# Designing a nanobody against an Acinetobacter VapC toxin

Our target was a VapC family toxin from a type II toxin-antitoxin system of Acinetobacter.

Target sequence: MTQSYVFDTNAILYALMKGVHIEKNLHSISVITEMELLSYSKLTLQDEVTLRGILSFFHCVELTQEIKQHAIWFRKNTGLKLPDSIVAATSLFCNCTLITSDKKLLNTPHIQTISFEKLYGI

Starting nanobody, numbered sequentially along the chain: QVQLQESGGGLVQPGGSLRLSCAASGRVDSDDHWSWFRQAPGKEREFVAVALGGSDSTFYADSVQGRFTVSRDDAKNTVYLQMNSLKPEDTAVYYCAIGDLFLFTLSYRYWGQGTQVTVSA

Predicted starting complex, target first:
Amino acid sequence: MTQSYVFDTNAILYALMKGVHIEKNLHSISVITEMELLSYSKLTLQDEVTLRGILSFFHCVELTQEIKQHAIWFRKNTGLKLPDSIVAATSLFCNCTLITSDKKLLNTPHIQTISFEKLYGI
Amino acid sequence: QVQLQESGGGLVQPGGSLRLSCAASGRVDSDDHWSWFRQAPGKEREFVAVALGGSDSTFYADSVQGRFTVSRDDAKNTVYLQMNSLKPEDTAVYYCAIGDLFLFTLSYRYWGQGTQVTVSA
Repeated sequence: MTQSYVFDTNAILYALMKGVHIEKNLHSISVITEMELLSYSKLTLQDEVTLRGILSFFHCVELTQEIKQHAIWFRKNTGLKLPDSIVAATSLFCNCTLITSDKKLLNTPHIQTISFEKLYGI
Repeated sequence: QVQLQESGGGLVQPGGSLRLSCAASGRVDSDDHWSWFRQAPGKEREFVAVALGGSDSTFYADSVQGRFTVSRDDAKNTVYLQMNSLKPEDTAVYYCAIGDLFLFTLSYRYWGQGTQVTVSA
């Protein structure tokens, strides 16, 4: 059974650390997740190459009008910070389970979530 | 602004245990990752374990998975590394660190001075 997921930043890093096979073009990330991973000024050139390599396997979901409307709702109604509200809104828009270890996201209404531990094994 | 001090290192026989502590002076952001790294002589510093910020999750390098446990005591502003079933290859200087992208050492803003762990017969 092949299920599509949305990955947050730490899910990408965990997959990279463990060498988890990522099926090309099956899973998605928010544009916010791409920005967070690639914007850290002190990454080495090799680290950036590695990150761009794993990111190339994902569909990067842009901040559309519908995602914006969902993100506004989440920020207003759940106490999520804006980046997490956009990630939650992306998961809702894609109708995909969000892989996250963040406590607030795991408890966010109206989306499906799964922790790293549960999905990847201990 | 944050100073980190490791303690608990020492000499131990193979199969033994040690518990490392790292106390922070100053405020640690709850969203920051609190991690342990190690560096053996002549080798690059390598990731060991992380207690993720904003999370109950902990992640481990494959070489220590199942033997080491990282934990965080918010009341004492301290992170711990319980090291069991120690092997000679665990011999290294152990550092605690606080930062953003848990896998990448250059993302860490604060580092301790290190504590030596030596595993030998």

Please take every binding effect here as a prediction, since both the structures and the outcomes were computed rather than measured.

## Round 1: H33→T + F59→H

Grafting H33→T + F59→H onto the starting design greatly loosened its predicted grip on the target. In CDR1, H33 had only grazed the target's N10, but F59 in CDR2 had rested against the target's Y14, M17 and F116. The variant could not be placed reliably. A smaller, more polar histidine may suit that greasy patch poorly, although we cannot separate the two mutations.

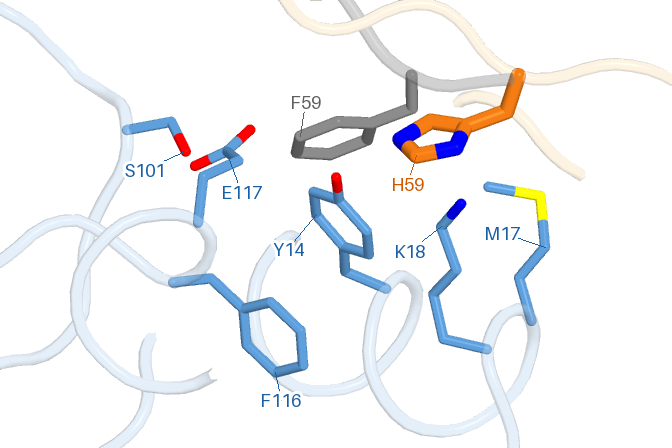
F59→H beside the target's Y14, M17 and F116, with the old side chain gray, the new one orange and target residues blue. Only one of the repeated predictions is pictured each time, with dashes for its possible hydrogen bonds; some don't hold up in repeat predictions, and the text doesn't count them.

## Round 2: D56→E + F104→M

Carrying D56→E + F104→M, the binder was expected to attach far less firmly. D56 in CDR2 had formed a salt bridge with the target's K103, while F104 in CDR3 had nestled among the target's L13, L43, D47 and L51. No trustworthy complex emerged. Glutamate keeps the charge but extends it, and methionine trades a flat ring for a flexible chain, so either could have spoiled the fit.

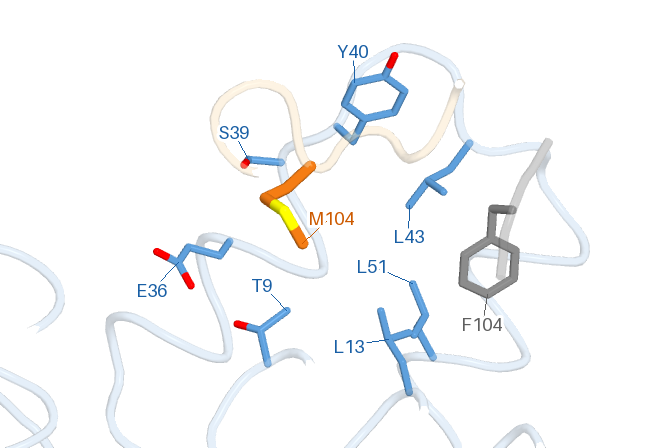
F104→M, laid onto the earlier pose, near the target's L13, L43 and L51.

## Round 3: S55→G + F102→I

For predicted binding, S55→G + F102→I was very harmful. S55 in CDR2 had hydrogen-bonded to the backbone of the target's S101, and F102 in CDR3 had lain against the target's L13 and M17. The binding position became uncertain. Notice that we lost both a hydroxyl and an aromatic ring, and either might explain the result.

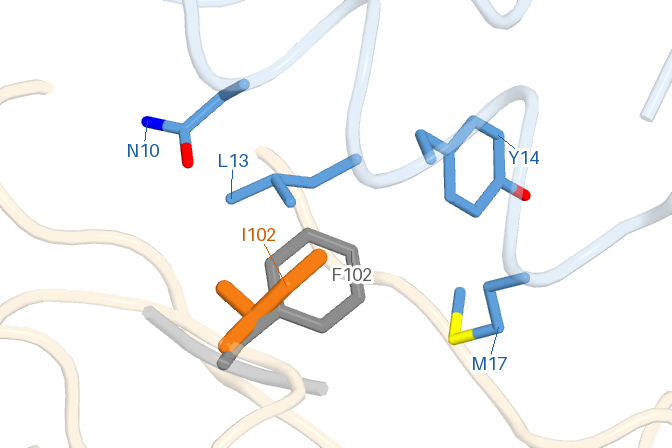
F102→I beside the target's N10, L13, Y14 and M17.

## Round 4: L52→Y + F102→L

Adding L52→Y + F102→L sharply weakened the modelled grip. L52 in CDR2 had just brushed the target's N10 and S101, and again we had no dependable arrangement to inspect. Tyrosine may have been too bulky there, or leucine may have covered the target's L13 and M17 less well than the ring did.

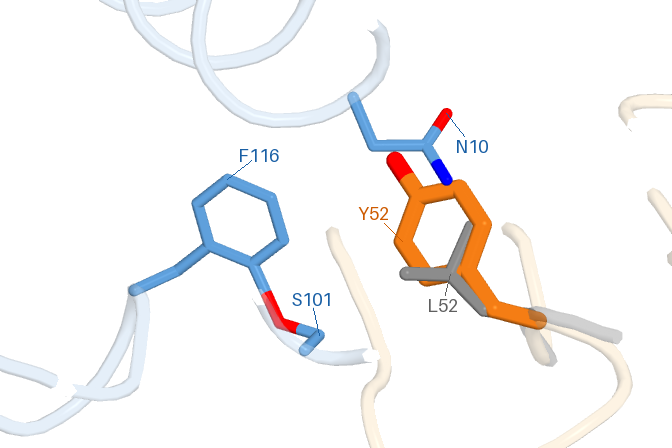
L52→Y, laid onto the earlier pose, near the target's N10, S101 and F116.

## Round 5: F59→E + F102→M

With F59→E + F102→M, the binder was predicted to hold much less firmly. Both phenylalanines had touched the target's M17, and without them no convincing complex formed. Putting a charged glutamate against a hydrophobic surface is usually costly, though methionine could share the blame. The starting design remained the running best.

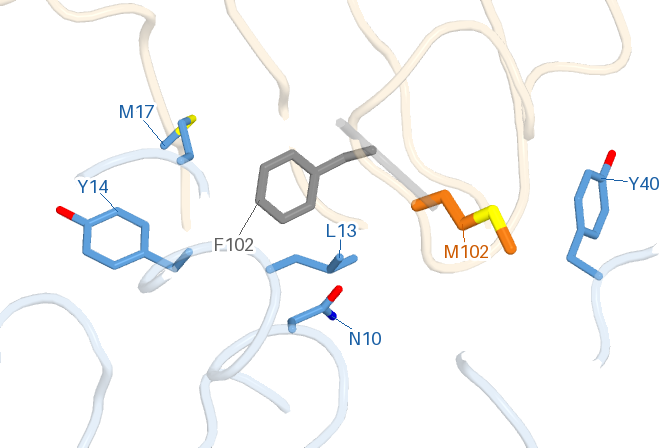
F102→M, laid onto the earlier pose, beside the target's L13, Y14 and M17.

## Round 6: F102→W

For computed binding, F102→W was beneficial, and it entered the running best. Tryptophan kept the contacts with the target's L13 and M17, reached its Y14 and formed a hydrogen bond with its N10. The binder's L52 also settled against that asparagine. Here we can credit a single mutation. The likely reason is that indole offers both a broad hydrophobic face and an NH donor, suiting a greasy patch with a polar edge.

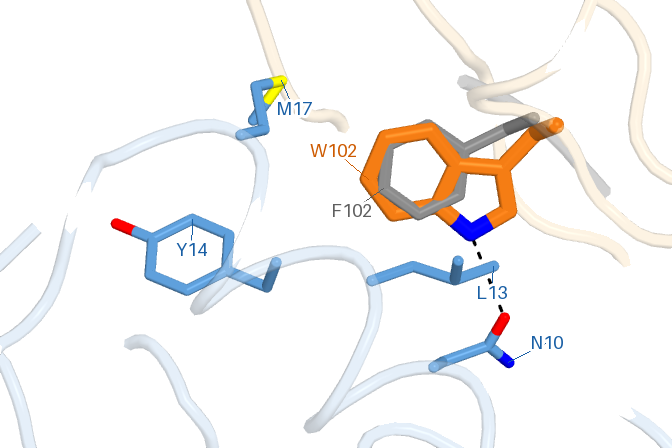
F102→W beside the target's N10, L13, Y14 and M17.

## Round 7: H33→Y + W102→I

Grafting H33→Y + W102→I onto the running best severely loosened its predicted grip, leaving its placement unresolved. Isoleucine could offer neither tryptophan's hydrogen bond to the target's N10 nor its broad face. Tyrosine may also have crowded that asparagine, which the binder's H33 had only skimmed.

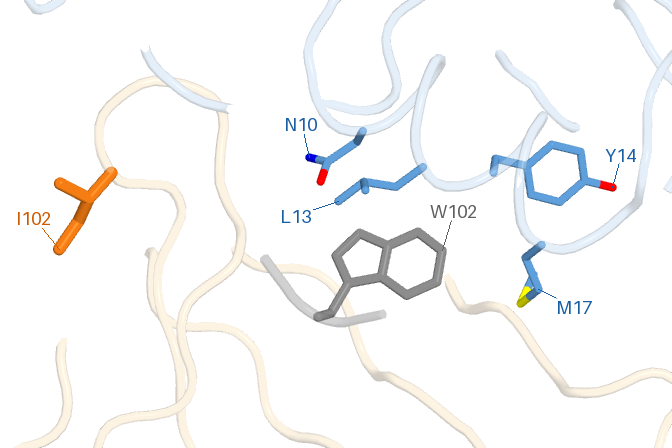
W102→I, laid onto the earlier pose, beside the target's N10, L13, Y14 and M17.

## Round 8: D31→N + F104→W

Carrying D31→N + F104→W, the binder was expected to attach much more weakly, and it found no reliable position. Asparagine removed the charge behind CDR1's salt bridge to the target's K81. Meanwhile, tryptophan may have overfilled the leucine-lined space that the binder's F104 had occupied. We cannot say which mattered more.

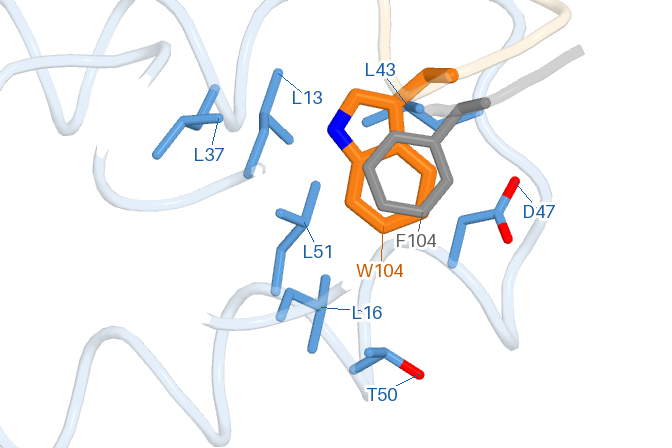
F104→W, laid onto the earlier pose, among the target's L13, L43, D47 and L51.

## Round 9: W102→F + L106→V

For predicted binding, W102→F + L106→V was essentially inconsequential, so the running best stood. Phenylalanine still met the target's L13, Y14 and M17, but the hydrogen bond to its N10 vanished. In CDR3, L106 had leaned on the target's K42 and T44; valine touched K42 and L43, and its backbone hydrogen-bonded to the target's Y40. Elsewhere, the binder's L52 and F104 lost touch with the target's N10 and L43, respectively. Perhaps valine's gains offset the losses.

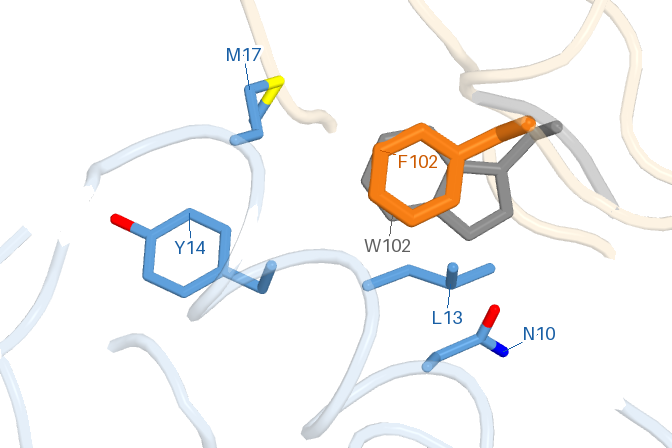
W102→F beside the target's N10, L13, Y14 and M17.

## Round 10: L103→M + S107→R

Introducing L103→M + S107→R greatly weakened the computed grip. In CDR3, L103 had covered the target's L16 and M17, while S107 had sat against the target's Y40 and bonded to it through the backbone. The variant yielded no credible complex. A long, charged arginine may not have fitted where serine did, or methionine may have matched its patch less snugly.

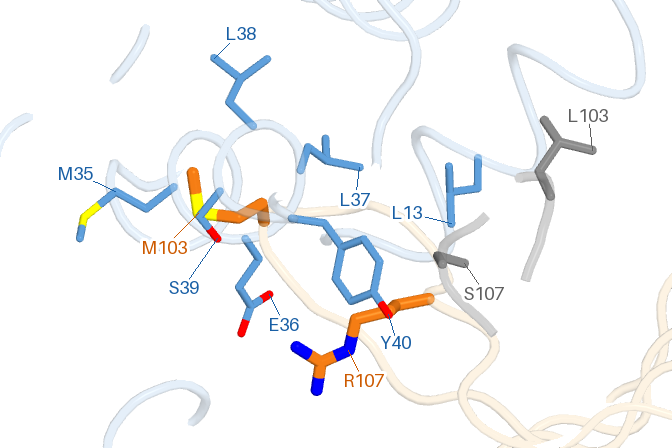
L103→M + S107→R, laid onto the earlier pose, with the target's L13, E36 and Y40.

## Round 11: H33→T + S57→K

With H33→T + S57→K, the binder was predicted to attach far less firmly. S57 in CDR2 had hydrogen-bonded to the target's E117. You might expect lysine to make a salt bridge there, yet no dependable complex appeared. Its length may have been the obstacle, but H33→T, beside the target's N10, had now accompanied two large setbacks and was also suspect.

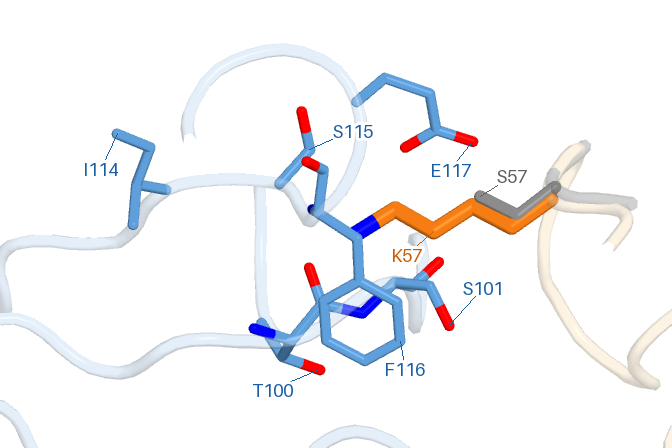
S57→K, laid onto the earlier pose, near the target's S101, S115 and E117.

## Round 12: G54→N + L106→S

For modelled binding, G54→N + L106→S was beneficial, and both mutations were carried forward. In CDR2, asparagine preserved glycine's backbone-to-backbone hydrogen bond with the target's K103 and added a bond to the target's D102. Serine gave up leucine's contacts with the target's K42 and T44 and hydrogen-bonded to its D47, while the binder's F104 lost contact with the target's L43. Each new side chain had thus found an aspartate partner, a plausible source of the gain, though neither was tested alone.

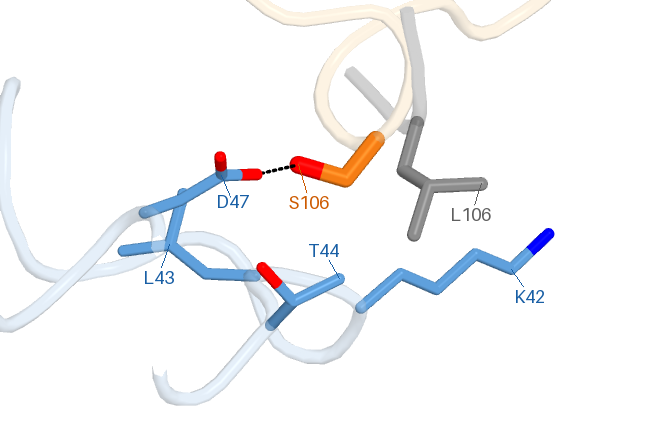
L106→S near the target's K42, L43, T44 and D47.

## Round 13: S57→Y + S107→D

Grafting S57→Y + S107→D onto the running best loosened its predicted grip considerably. Tyrosine lay against the target's S101, S115 and E117, but its hydrogen bond went to S115, and the one to E117 was lost. Aspartate touched the target's Y40, as serine had. The binder's S55 and L101 also stopped resting against the target's S101 and L37, respectively. The bulky ring may have disturbed CDR2, or the new charge may have been unwelcome beside Y40.

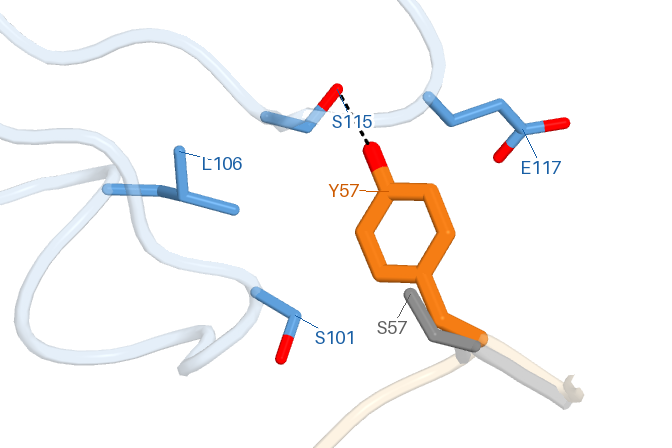
S57→Y near the target's S101, S115 and E117.

## Round 14: S55→G

Carrying S55→G alone, the binder was expected to attach less firmly. Serine had fitted against the target's S101 and bonded to its backbone, whereas glycine merely grazed the target's K103. The binder's L103 gained a contact with the target's L13, evidently too little to compensate. This suggests that the small hydroxyl side chain was doing useful work.

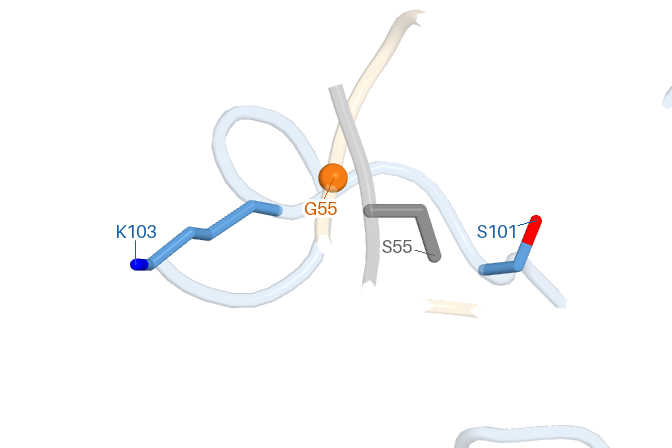
S55→G beside the target's S101 and K103.

## Round 15: L101→M + Y108→L

For predicted binding, L101→M + Y108→L was highly beneficial, and the pair joined the running best. Both sit in CDR3. L101 had touched the target's L13 and L37; methionine kept these and also reached the target's Y40 and L51, presumably because its flexible chain could extend further into the hydrophobic hollow. The binder's S106 gained a hydrogen bond to the backbone of the target's K42. Neither residue at position 108 made lasting contact with the target, so methionine offers the visible explanation, but leucine may have helped indirectly.

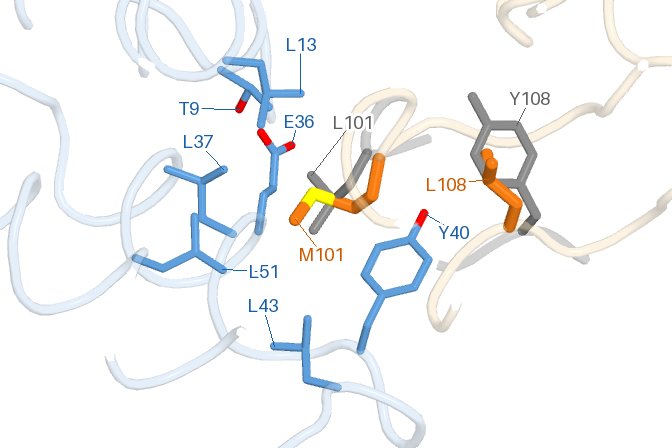
L101→M + Y108→L, with the target's L13, L37, Y40 and L51.

## Round 16: S55→L

Adding S55→L greatly loosened the modelled grip, and the running best was kept. Leucine still touched the target's S101, but serine's hydrogen bond to that backbone was gone. The binder also lost the hydrogen bond from H33 to the target's N10, the backbone bond from N54 to the target's K103, and the contact between F59 and the target's I122. Since glycine had also hurt here, the position seems to need a hydroxyl, and leucine's bulk may have additionally displaced the loop.

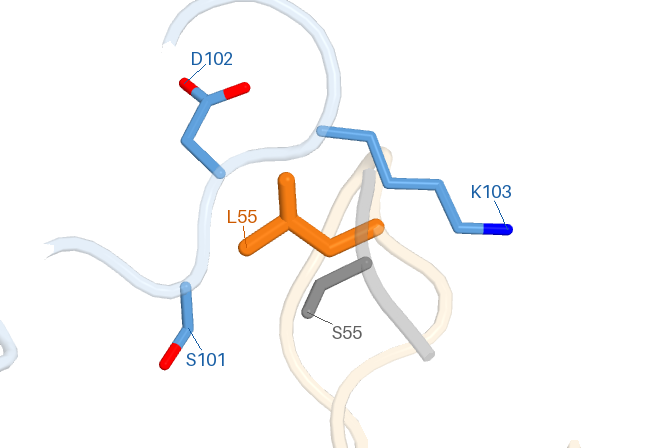
S55→L beside the target's S101, D102 and K103.

## The final design

The best design overall came from round 15 and carried G54→N + L101→M + F102→W + L106→S + Y108→L. Its interface was modelled with confidence, and it was predicted to bind far better than the start.

Final sequence: QVQLQESGGGLVQPGGSLRLSCAASGRVDSDDHWSWFRQAPGKEREFVAVALGNSDSTFYADSVQGRFTVSRDDAKNTVYLQMNSLKPEDTAVYYCAIGDMWLFTSSLRYWGQGTQVTVSA

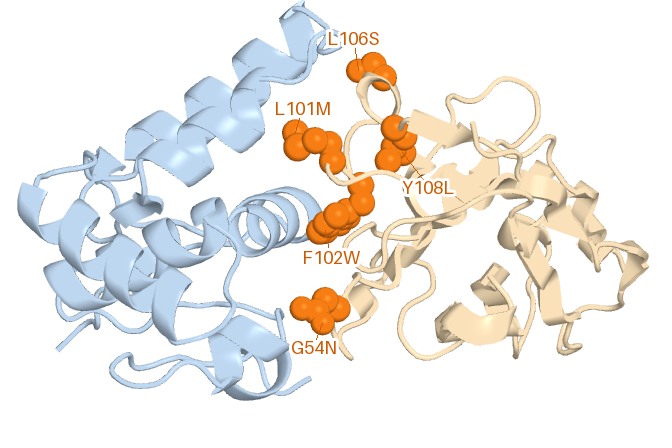
The final complex, with the target pale blue, the binder pale orange and the side chains that differ from the start as orange spheres.

## What this target wants from a binder

So what did the predictions favor? At the center, they favored hydrophobic side chains over the target's L13, Y14, L16, M17, L37 and L51. The binder supplied a flexible M101, then W102, L103 and F104, with F59 and the framework's F47 alongside. Position 102 did well with an aromatic ring, especially tryptophan, which also bonded to the target's N10.

Around that core, they favored compact polar residues. The binder's H33, N54, S55, S57, D100 and S106 hydrogen-bonded to the target's N10, D102, S101, E117, Y40 and D47, respectively. The binder's aspartates at 31, 56 and 62 paired with the target's K81, K103 and K18.

The clearest thing to avoid was replacing the binder's S55 with glycine or leucine. The predictions also disfavored non-aromatic residues at binder position 102, substitutions for H33, F59 or F104, and bulkier or charged residues at 57 and 107. Those changes were only tried in pairs, so treat them as cautions.